# Substitutions in a nanobody against LptC

The target is the LPS export ABC transporter periplasmic protein LptC, from Bacteroidota.

Target sequence: MFSLASDFGSLSIKRPEKEITPYEGPILRAENIETSYSDSAKIVVKLLAPLRFDYASGNLEFPEGLEIQFFDKKEQLETKLTADKGYYNKEQNLYTASGNVLVENIQQKRVLRTEILHWKPIERLVFTKEKVHITTPKDELFGIGLEALQDLSRYKIIQPTGVLAVD

Starting nanobody, numbered sequentially: QVQLQESGGGLVQAGGSLRLSCAASGSIDSDSQMGWYRQAPGKQRELVAHSGGFISETYADSVKGRFTISRDNAKNTVYLQMNSLKPEDTAVYYCNAIDLEDSTIVAEYWGQGTQVTVSS

Backbone model:
């Protein structure tokens, strides 16, 4: 004796399909955000931004800038990424930083400058097809395209275009 | 348009080995990223192993030391060697490829999946 409260055919009163205009703007606005990501109770990443828009898709936008701080196993600041804007694609678990992107590894004194940089947090990988400028204590390296670990401990410039030795 | 085809799944006893293959068809850049993900019933899809185009390999903690990702770029194929298999490795394994089409668009492709079943 299993039965739904409504009989299938006779209770299927077709209501007019509501005309739904999809709202495609943000569903939440957050100011002066600081988001901490922890692994095994240790902070490994902090994300700071003056403004974050949240979308129904789970995507995020950072229209007024983005700072990402990467911490080593001793919870000390190891690498910092800054940019004029940021975007998070939830489906791909992928951040994109754009505008005056700067990545600084503090101890190794390696600095990456570019205009667009993609970041996959789980893989700890950053990459771009834009022009890149890497400064090290010995050299300035120039090229088009980059694949790197997020702390810049290993990297490959896809199309190197120049090297300048530091005096 | 890229299509990914996995092969090599099957049934194996605990402690055994399997090798998964994923062939990419179509045009894919040499700096593409490829990887393996898995989904057990009732669980979220999770990373297993990821290969960057050039410099990195990343493994989930649960498979480090047992699984090895490798690539044959001439064949546009990525492999997953799975050793010392455990029942908790039972899942559908999916191949993934990421290709950067321009400065702002990251194209992502998924295979259909191949079942791996590890019996105790």
């Amino acid at each position: 004796m299993f039965s739904l409260a409504s009989d299938f055919g006779s209770l299927s009163i077709k209501r007019p399909e509501k005309e739904i205009t999809p709202y495609e703007g943000p569903i939440l606005r957050a100011e002066n955000i600081e988001t901490s990501y922890s692994d095994s109770a240790k902070i490994v990443v902090k994300l700071l931004a003056p403004l974050r828009f949240d979308y129904a898709s789970g995507n995020l936008e950072f229209p007024e800038g983005l700072e990402i701080q990467f911490f080593d196993k001793k919870e000390q600041l190891e690498t910092k990424l800054t940019a004029d804007k940021g975007y998070y694609n939830k489906e791909q678990n992928l951040y994109t930083a754009s505008g005056n992107v700067l990545v600084e590894n503090i101890q190794q004194k390696r600095v990456l400058r570019t205009e667009i940089l993609h970041w996959k947090p789980i893989e700890r990988l950053v990459f771009t097809k834009e022009k890149v400028h890497i400064t090290t204590p010995k050299d300035e390296l120039f090229g088009i395209g980059l694949e790197a670990l997020q702390d810049l401990s290993r990297y490959k410039i896809i199309q190197p275009t120049g090297v300048l030795a530091v005096d | 348009q890229v299509q990914l085809q996995e092969s090599g799944g099957g049934l194996v006893q605990a402690g055994g080995s399997l090798r998964l293959s994923c062939a990419a068809s179509g045009s894919i850049d040499s700096d593409s990223q490829m990887g393996w993900y898995r989904q057990a019933p009732g669980k979220q899809r999770e990373l297993v192993a990821h290969s960057g185009g050039f410099i990195s390999e990343t493994y989930a903690d649960s498979v480090k030391g047992r699984f090895t990702i490798s690539r044959d770029n001439a064949k546009n194929t990525v492999y997953l060697q799975m050793n010392s298999l455990k029942p908790e490795d039972t899942a559908v394994y999916y191949c993934n490829a990421i290709d950067l089409e321009d400065s702002t668009i990251v194209a992502e492709y998924w295979g259909q999946g191949t079942q791996v079943t590890v019996s105790s």

All structures and effects on binding are computed, and none has been tested experimentally.

## His50Tyr/Ile55Ala

His50Tyr/Ile55Ala yields a binder predicted to grip the target less firmly than the starting design. In the original CDR2, His50 rests against the target's Glu123, while Ile55 nestles among target residues including Leu125, Leu149 and Tyr155. The variant cannot be placed reliably. Shrinking Ile55 plausibly removes a hydrophobic anchor, but the bulkier Tyr50 could also be responsible.

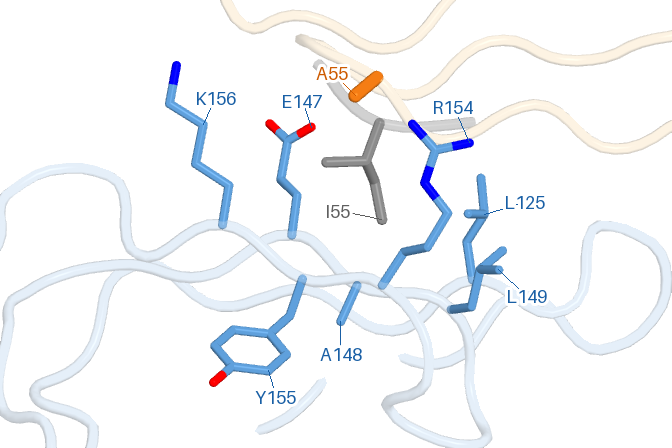
Ile55Ala near target Leu125, Glu147, Leu149 and Tyr155, with the old side chain gray, the new one orange and target residues blue. These views use one predicted model apiece and draw its polar contacts as dashes; the text counts only contacts that most of the models share.

## Glu101Leu

Set against the starting design, the Glu101Leu variant shows superior predicted binding and becomes the working design. Glu101, in CDR3, has no persistent contact, and leucine only grazes the target's Lys129. The binder's Ile98 also loses touch with target Lys120, so the contacts do not explain the gain.

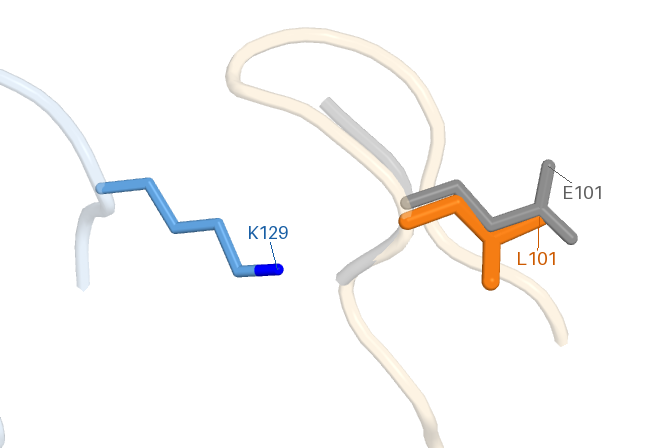
Glu101Leu beside target Lys129.

## Ser103Val

With Ser103Val, predicted binding is looser than in the working design. This CDR3 serine hydrogen-bonds to the target's Glu130 and, through its backbone, to His118. Valine lies against target Ile116, Lys129 and Glu130 but makes neither bond, suggesting that nonpolar contact is a poor substitute here.

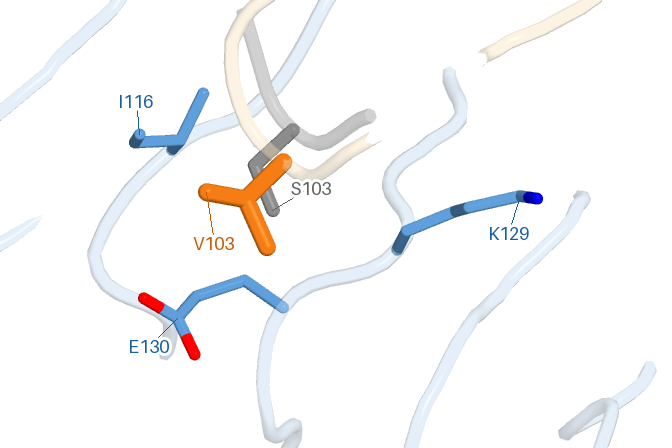
Ser103Val with target Ile116, Lys129 and Glu130.

## Phe54Ile/Ser103Gly

If the binder acquires Phe54Ile/Ser103Gly, the complex is expected to be far less stable. In CDR2, isoleucine keeps phenylalanine's contacts with target Glu147, Lys156 and Ile158, although the neighboring Gly53 loses its backbone bond to Glu147. Gly103 still bonds to target His118 but has no side chain to offer Glu130. Both loops give something up, and either substitution could dominate.

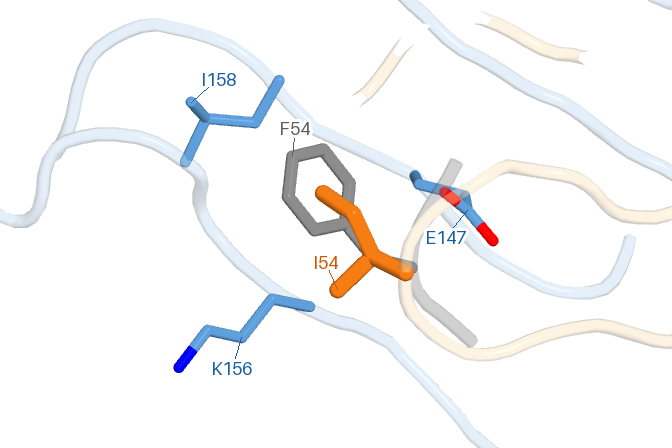
Phe54Ile with target Glu147, Lys156 and Ile158.

## Phe54Tyr/Val106Ser

Phe54Tyr/Val106Ser gives a much weaker predicted grip than the working design. Val106, in CDR3, normally sits against the target's Leu94 and His118, a patch that a small polar serine would probably cover poorly. With no dependable model of this complex, that cannot be separated from the effect of adding a hydroxyl to the ring at 54.

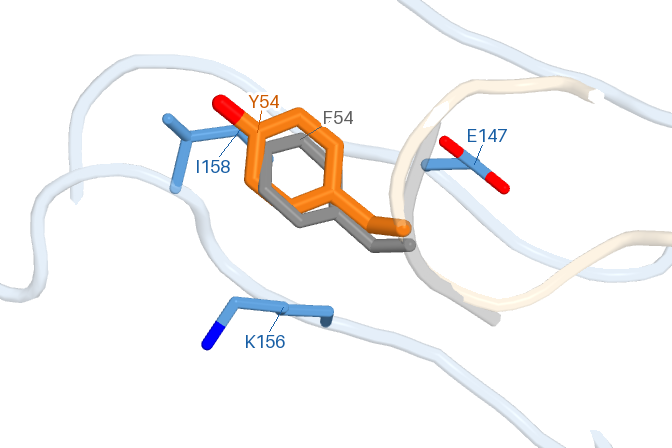
Phe54Tyr near target Glu147, Lys156 and Ile158.

## Gly52Arg

The Gly52Arg variant is far inferior to the working design in predicted binding. This CDR2 glycine just brushes the target's Leu125 and Glu147. Arginine might seem a natural partner for the glutamate, but no credible binding arrangement emerges, perhaps because there is too little room for it.

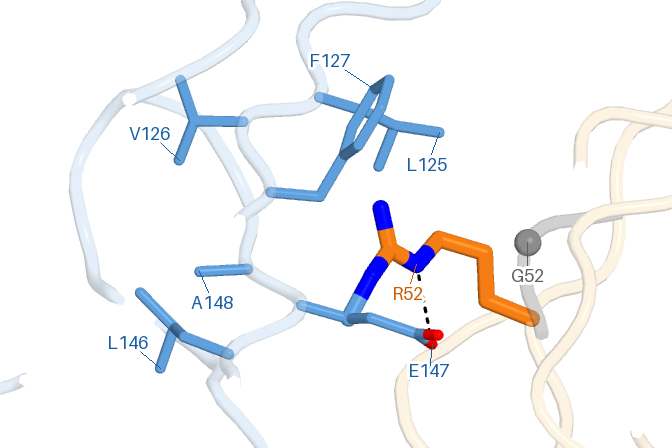
Gly52Arg near target Leu125, Phe127 and Glu147.

## Leu100Phe

Leu100Phe is predicted to loosen binding. Leu100, in CDR3, fits against target His118, Phe127, Thr128 and Lys129, with a backbone hydrogen bond to Lys129. Phenylalanine loses that bond and the Thr128 contact, as though the rigid ring displaces the loop. A new salt bridge from binder Asp31 to Lys129 apparently does not compensate.

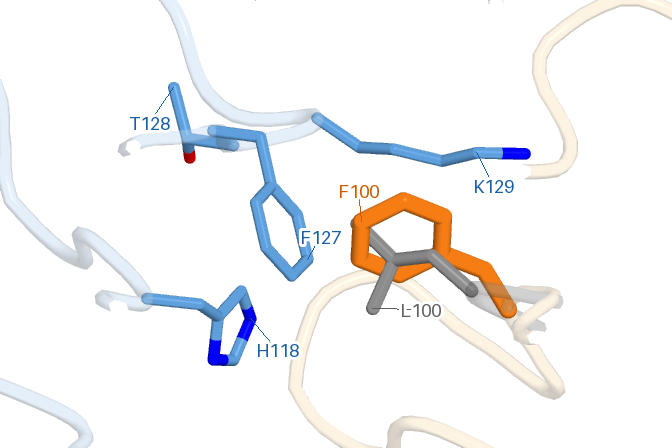
Leu100Phe with target His118, Phe127, Thr128 and Lys129.

## Gln33Ala/Phe54Lys

With Gln33Ala/Phe54Lys, the complex should be less stable, according to the prediction. Gln33, in CDR1, covers the target's Leu125 and Phe127, whereas alanine scarcely reaches Leu125. Lys54 gives up the ring's contacts and brings a positive charge close to target Lys156. Lost packing and repulsion may both contribute.

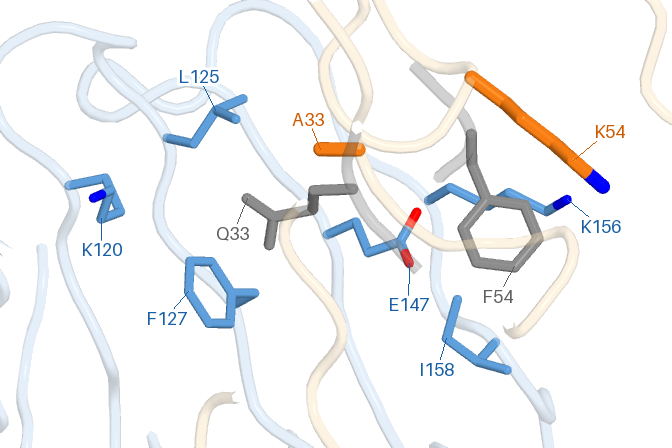
Gln33Ala/Phe54Lys with target Leu125, Phe127, Glu147 and Lys156.

## Gln33Met/Phe54Tyr

Gln33Met/Phe54Tyr yields a binder predicted to hold the target more firmly, and both substitutions join the working design. Methionine, long and nonpolar, retains the target's Leu125 and Phe127 and extends to Glu147. Tyrosine preserves phenylalanine's contacts, while binder Glu108 gains a salt bridge to target Lys120. Neither substitution can be credited alone, but tyrosine is tolerated here, which casts suspicion on Val106Ser in the earlier pair.

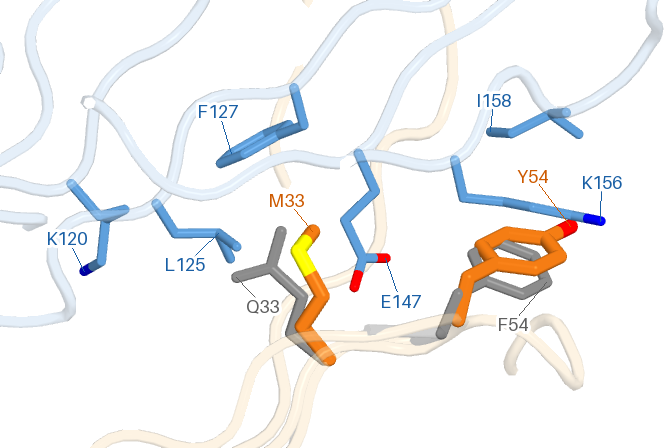
Gln33Met/Phe54Tyr with target Leu125, Phe127, Glu147, Lys156 and Ile158.

## Leu100Gln

In predicted binding, the Leu100Gln variant is about level with the working design, which keeps leucine. Glutamine loses the target's His118 but retains Phe127, Thr128 and the backbone bond to Lys129, and adds a hydrogen bond to that lysine's backbone. The polar gain may offset the lost packing.

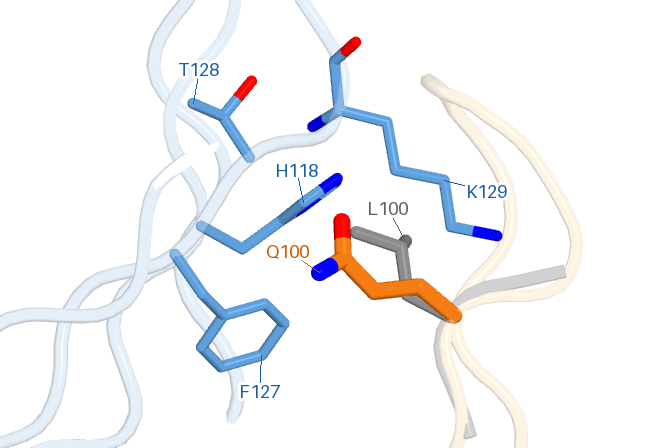
Leu100Gln with target His118, Phe127, Thr128 and Lys129.

## Asp102Tyr/Ala107Val

Asp102Tyr/Ala107Val makes predicted binding much looser. These CDR3 residues only skim the target, Asp102 at Lys129 and Ala107 at Gln92, and neither replacement makes a lasting contact. Their neighbors also suffer, with Leu101 losing a backbone bond to Lys129 and Glu108 leaving Gln92. Such modest changes hardly explain the size of the drop, though an altered loop shape might.

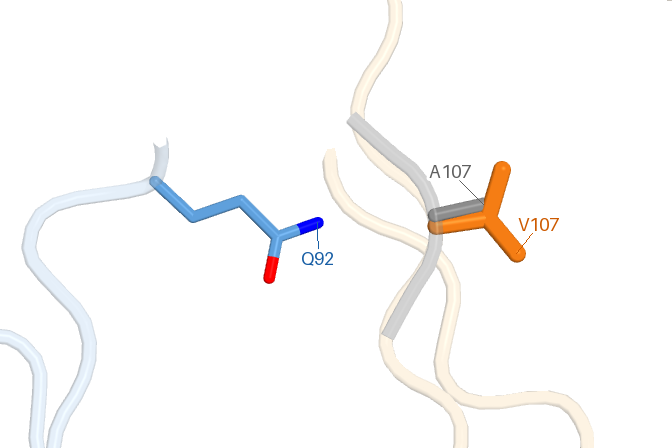
Ala107Val near target Gln92.

## Gly52Asn/Gly53Gln

Introducing Gly52Asn/Gly53Gln is expected to make the complex less stable. Asn52 gains a hydrogen bond to the target's Glu147, but binder positions 53 and 54 lose their backbone bonds to it, and Tyr54 slips off target Ile158. The larger side chains seem to disturb how CDR2 meets this strand.

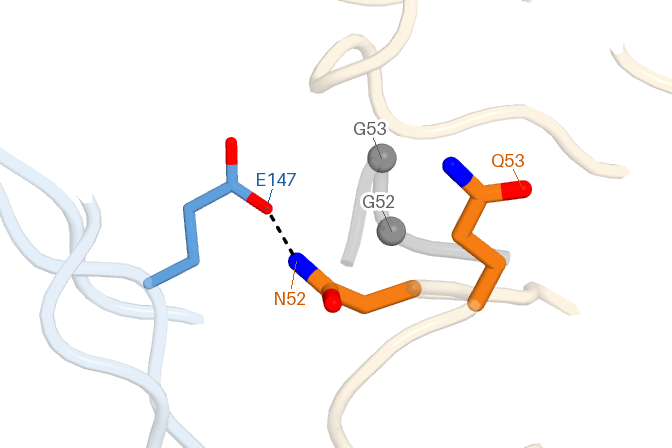
Gly52Asn/Gly53Gln beside target Glu147.

## Gly52Ser/Leu100Gln

Gly52Ser/Leu100Gln produces a weaker predicted grip than the working design. Gln100 behaves as it did alone, when it was roughly neutral, so the serine is the likely cause. Ser52 touches target Leu125 and hydrogen-bonds to Glu147, but binder Gly53 loses its backbone bond to that glutamate. Even a small side chain at 52 appears costly.

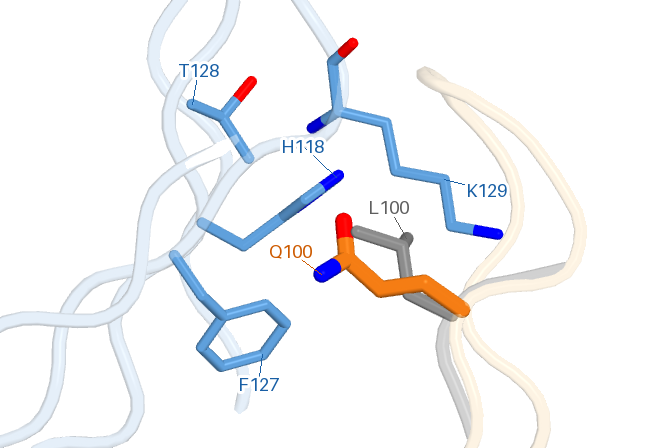
Leu100Gln with target His118, Phe127, Thr128 and Lys129.

## Ile98Leu/Leu100Phe

Compared with the working design, the Ile98Leu/Leu100Phe variant has inferior predicted binding. In CDR3, Leu98 meets the target's Lys120 as isoleucine does. Phe100 again loses target Thr128 and the bond to Lys129, and binder Ser103 now loses its bond to target His118. The phenylalanine probably accounts for much of this, given its earlier result.

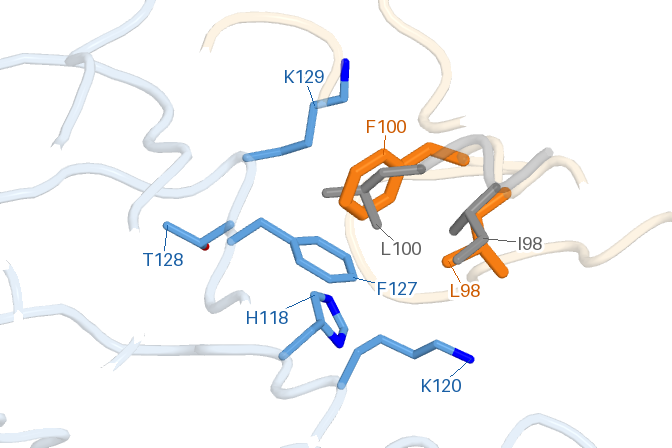
Ile98Leu/Leu100Phe with target His118, Lys120, Phe127, Thr128 and Lys129.

## Thr58Arg

Thr58Arg leaves predicted binding essentially unchanged and is not carried forward. This CDR2 threonine lightly touches the target's Glu123. Arginine lies along Glu123 and Arg124 and hydrogen-bonds to the backbone of target Ile122, but repulsion from Arg124 may cancel the benefit.

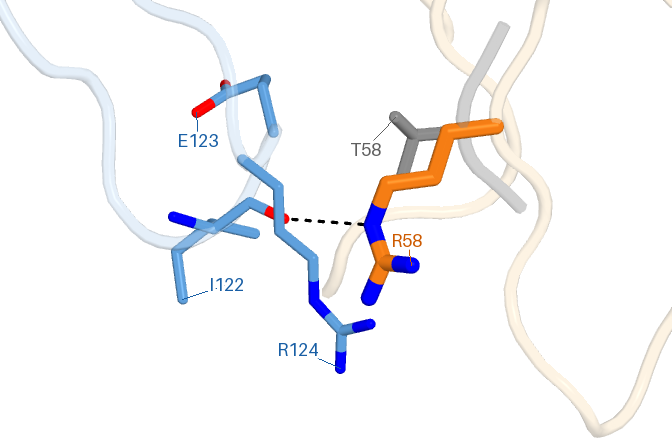
Thr58Arg with target Ile122, Glu123 and Arg124.

## Ile55Leu/Ser103Thr

A binder carrying Ile55Leu/Ser103Thr is predicted to form a less stable complex. Leu55 keeps isoleucine's contacts with target Ala148 and Tyr155 and adds packing against Glu147 and Arg154. Thr103 has a hydroxyl yet loses the hydrogen bond to target Glu130, as valine and glycine did. That recurring loss is the likelier explanation, although neither substitution is tested alone.

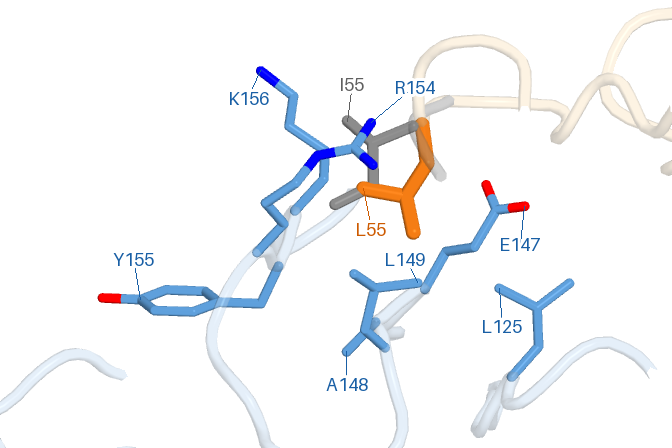
Ile55Leu with target Glu147, Ala148, Arg154 and Tyr155.

## Gly53Ala/Glu57Pro

Gly53Ala/Glu57Pro yields a firmer predicted grip, and both substitutions are kept. Ala53 preserves the backbone bond to the target's Glu147. Where Glu57 only grazes target Arg154, proline's backbone accepts a hydrogen bond from it. Both substitutions restrict backbone freedom and may help hold CDR2 in its binding shape, though their separate shares are unknown.

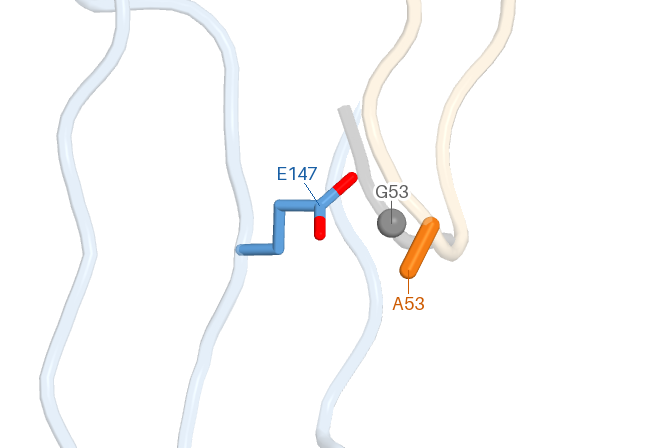
Gly53Ala beside target Glu147.

## The resulting design

The best design carries Gln33Met/Gly53Ala/Phe54Tyr/Glu57Pro/Glu101Leu. Its interface is modeled with confidence, and its predicted binding is far better than the starting nanobody's.

Final sequence: QVQLQESGGGLVQAGGSLRLSCAASGSIDSDSMMGWYRQAPGKQRELVAHSGAYISPTYADSVKGRFTISRDNAKNTVYLQMNSLKPEDTAVYYCNAIDLLDSTIVAEYWGQGTQVTVSS

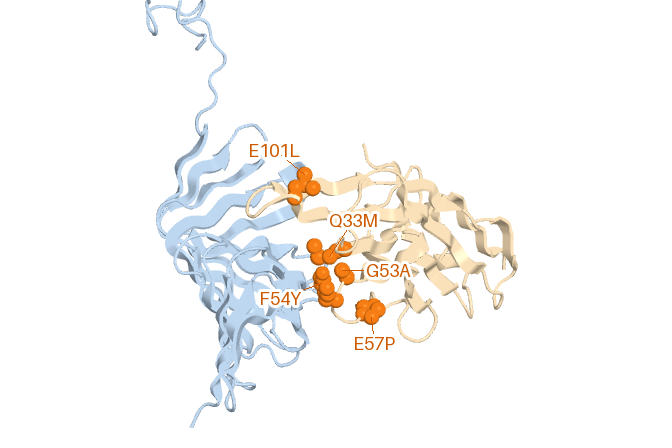
The final complex, with the target pale blue, the binder pale orange and side chains that differ from the start as orange spheres.

## What LptC wants from a binder

The predictions favor a CDR2 whose backbone at 53 to 55 hydrogen-bonds to the target's Glu147. That goes with glycine at 52, a small residue at 53, an aromatic ring at 54 against target Lys156 and Ile158, and a bulky aliphatic side chain at 55 against target Tyr155. Binder Ser56 and Pro57 engage target Arg154, and Met33 covers target Phe127. Binder Tyr37, Leu47 and His50 meet the target loop around Glu123.

In CDR3, the models favor leucine or glutamine at 100, keeping the backbone bond to target Lys129, leucine over glutamate at 101, and serine at 103 to bond with target Glu130. Binder Val106 covers target Leu94, while Ile98 and Glu108 engage target Lys120.

The predictions argue against any side chain at 52, phenylalanine at 100 and replacing Ser103. Paired substitutions also caution against lysine at 54, serine at 106 and added bulk at 102 and 107. New side-chain contacts seem to be a poor trade when they cost an existing backbone hydrogen bond.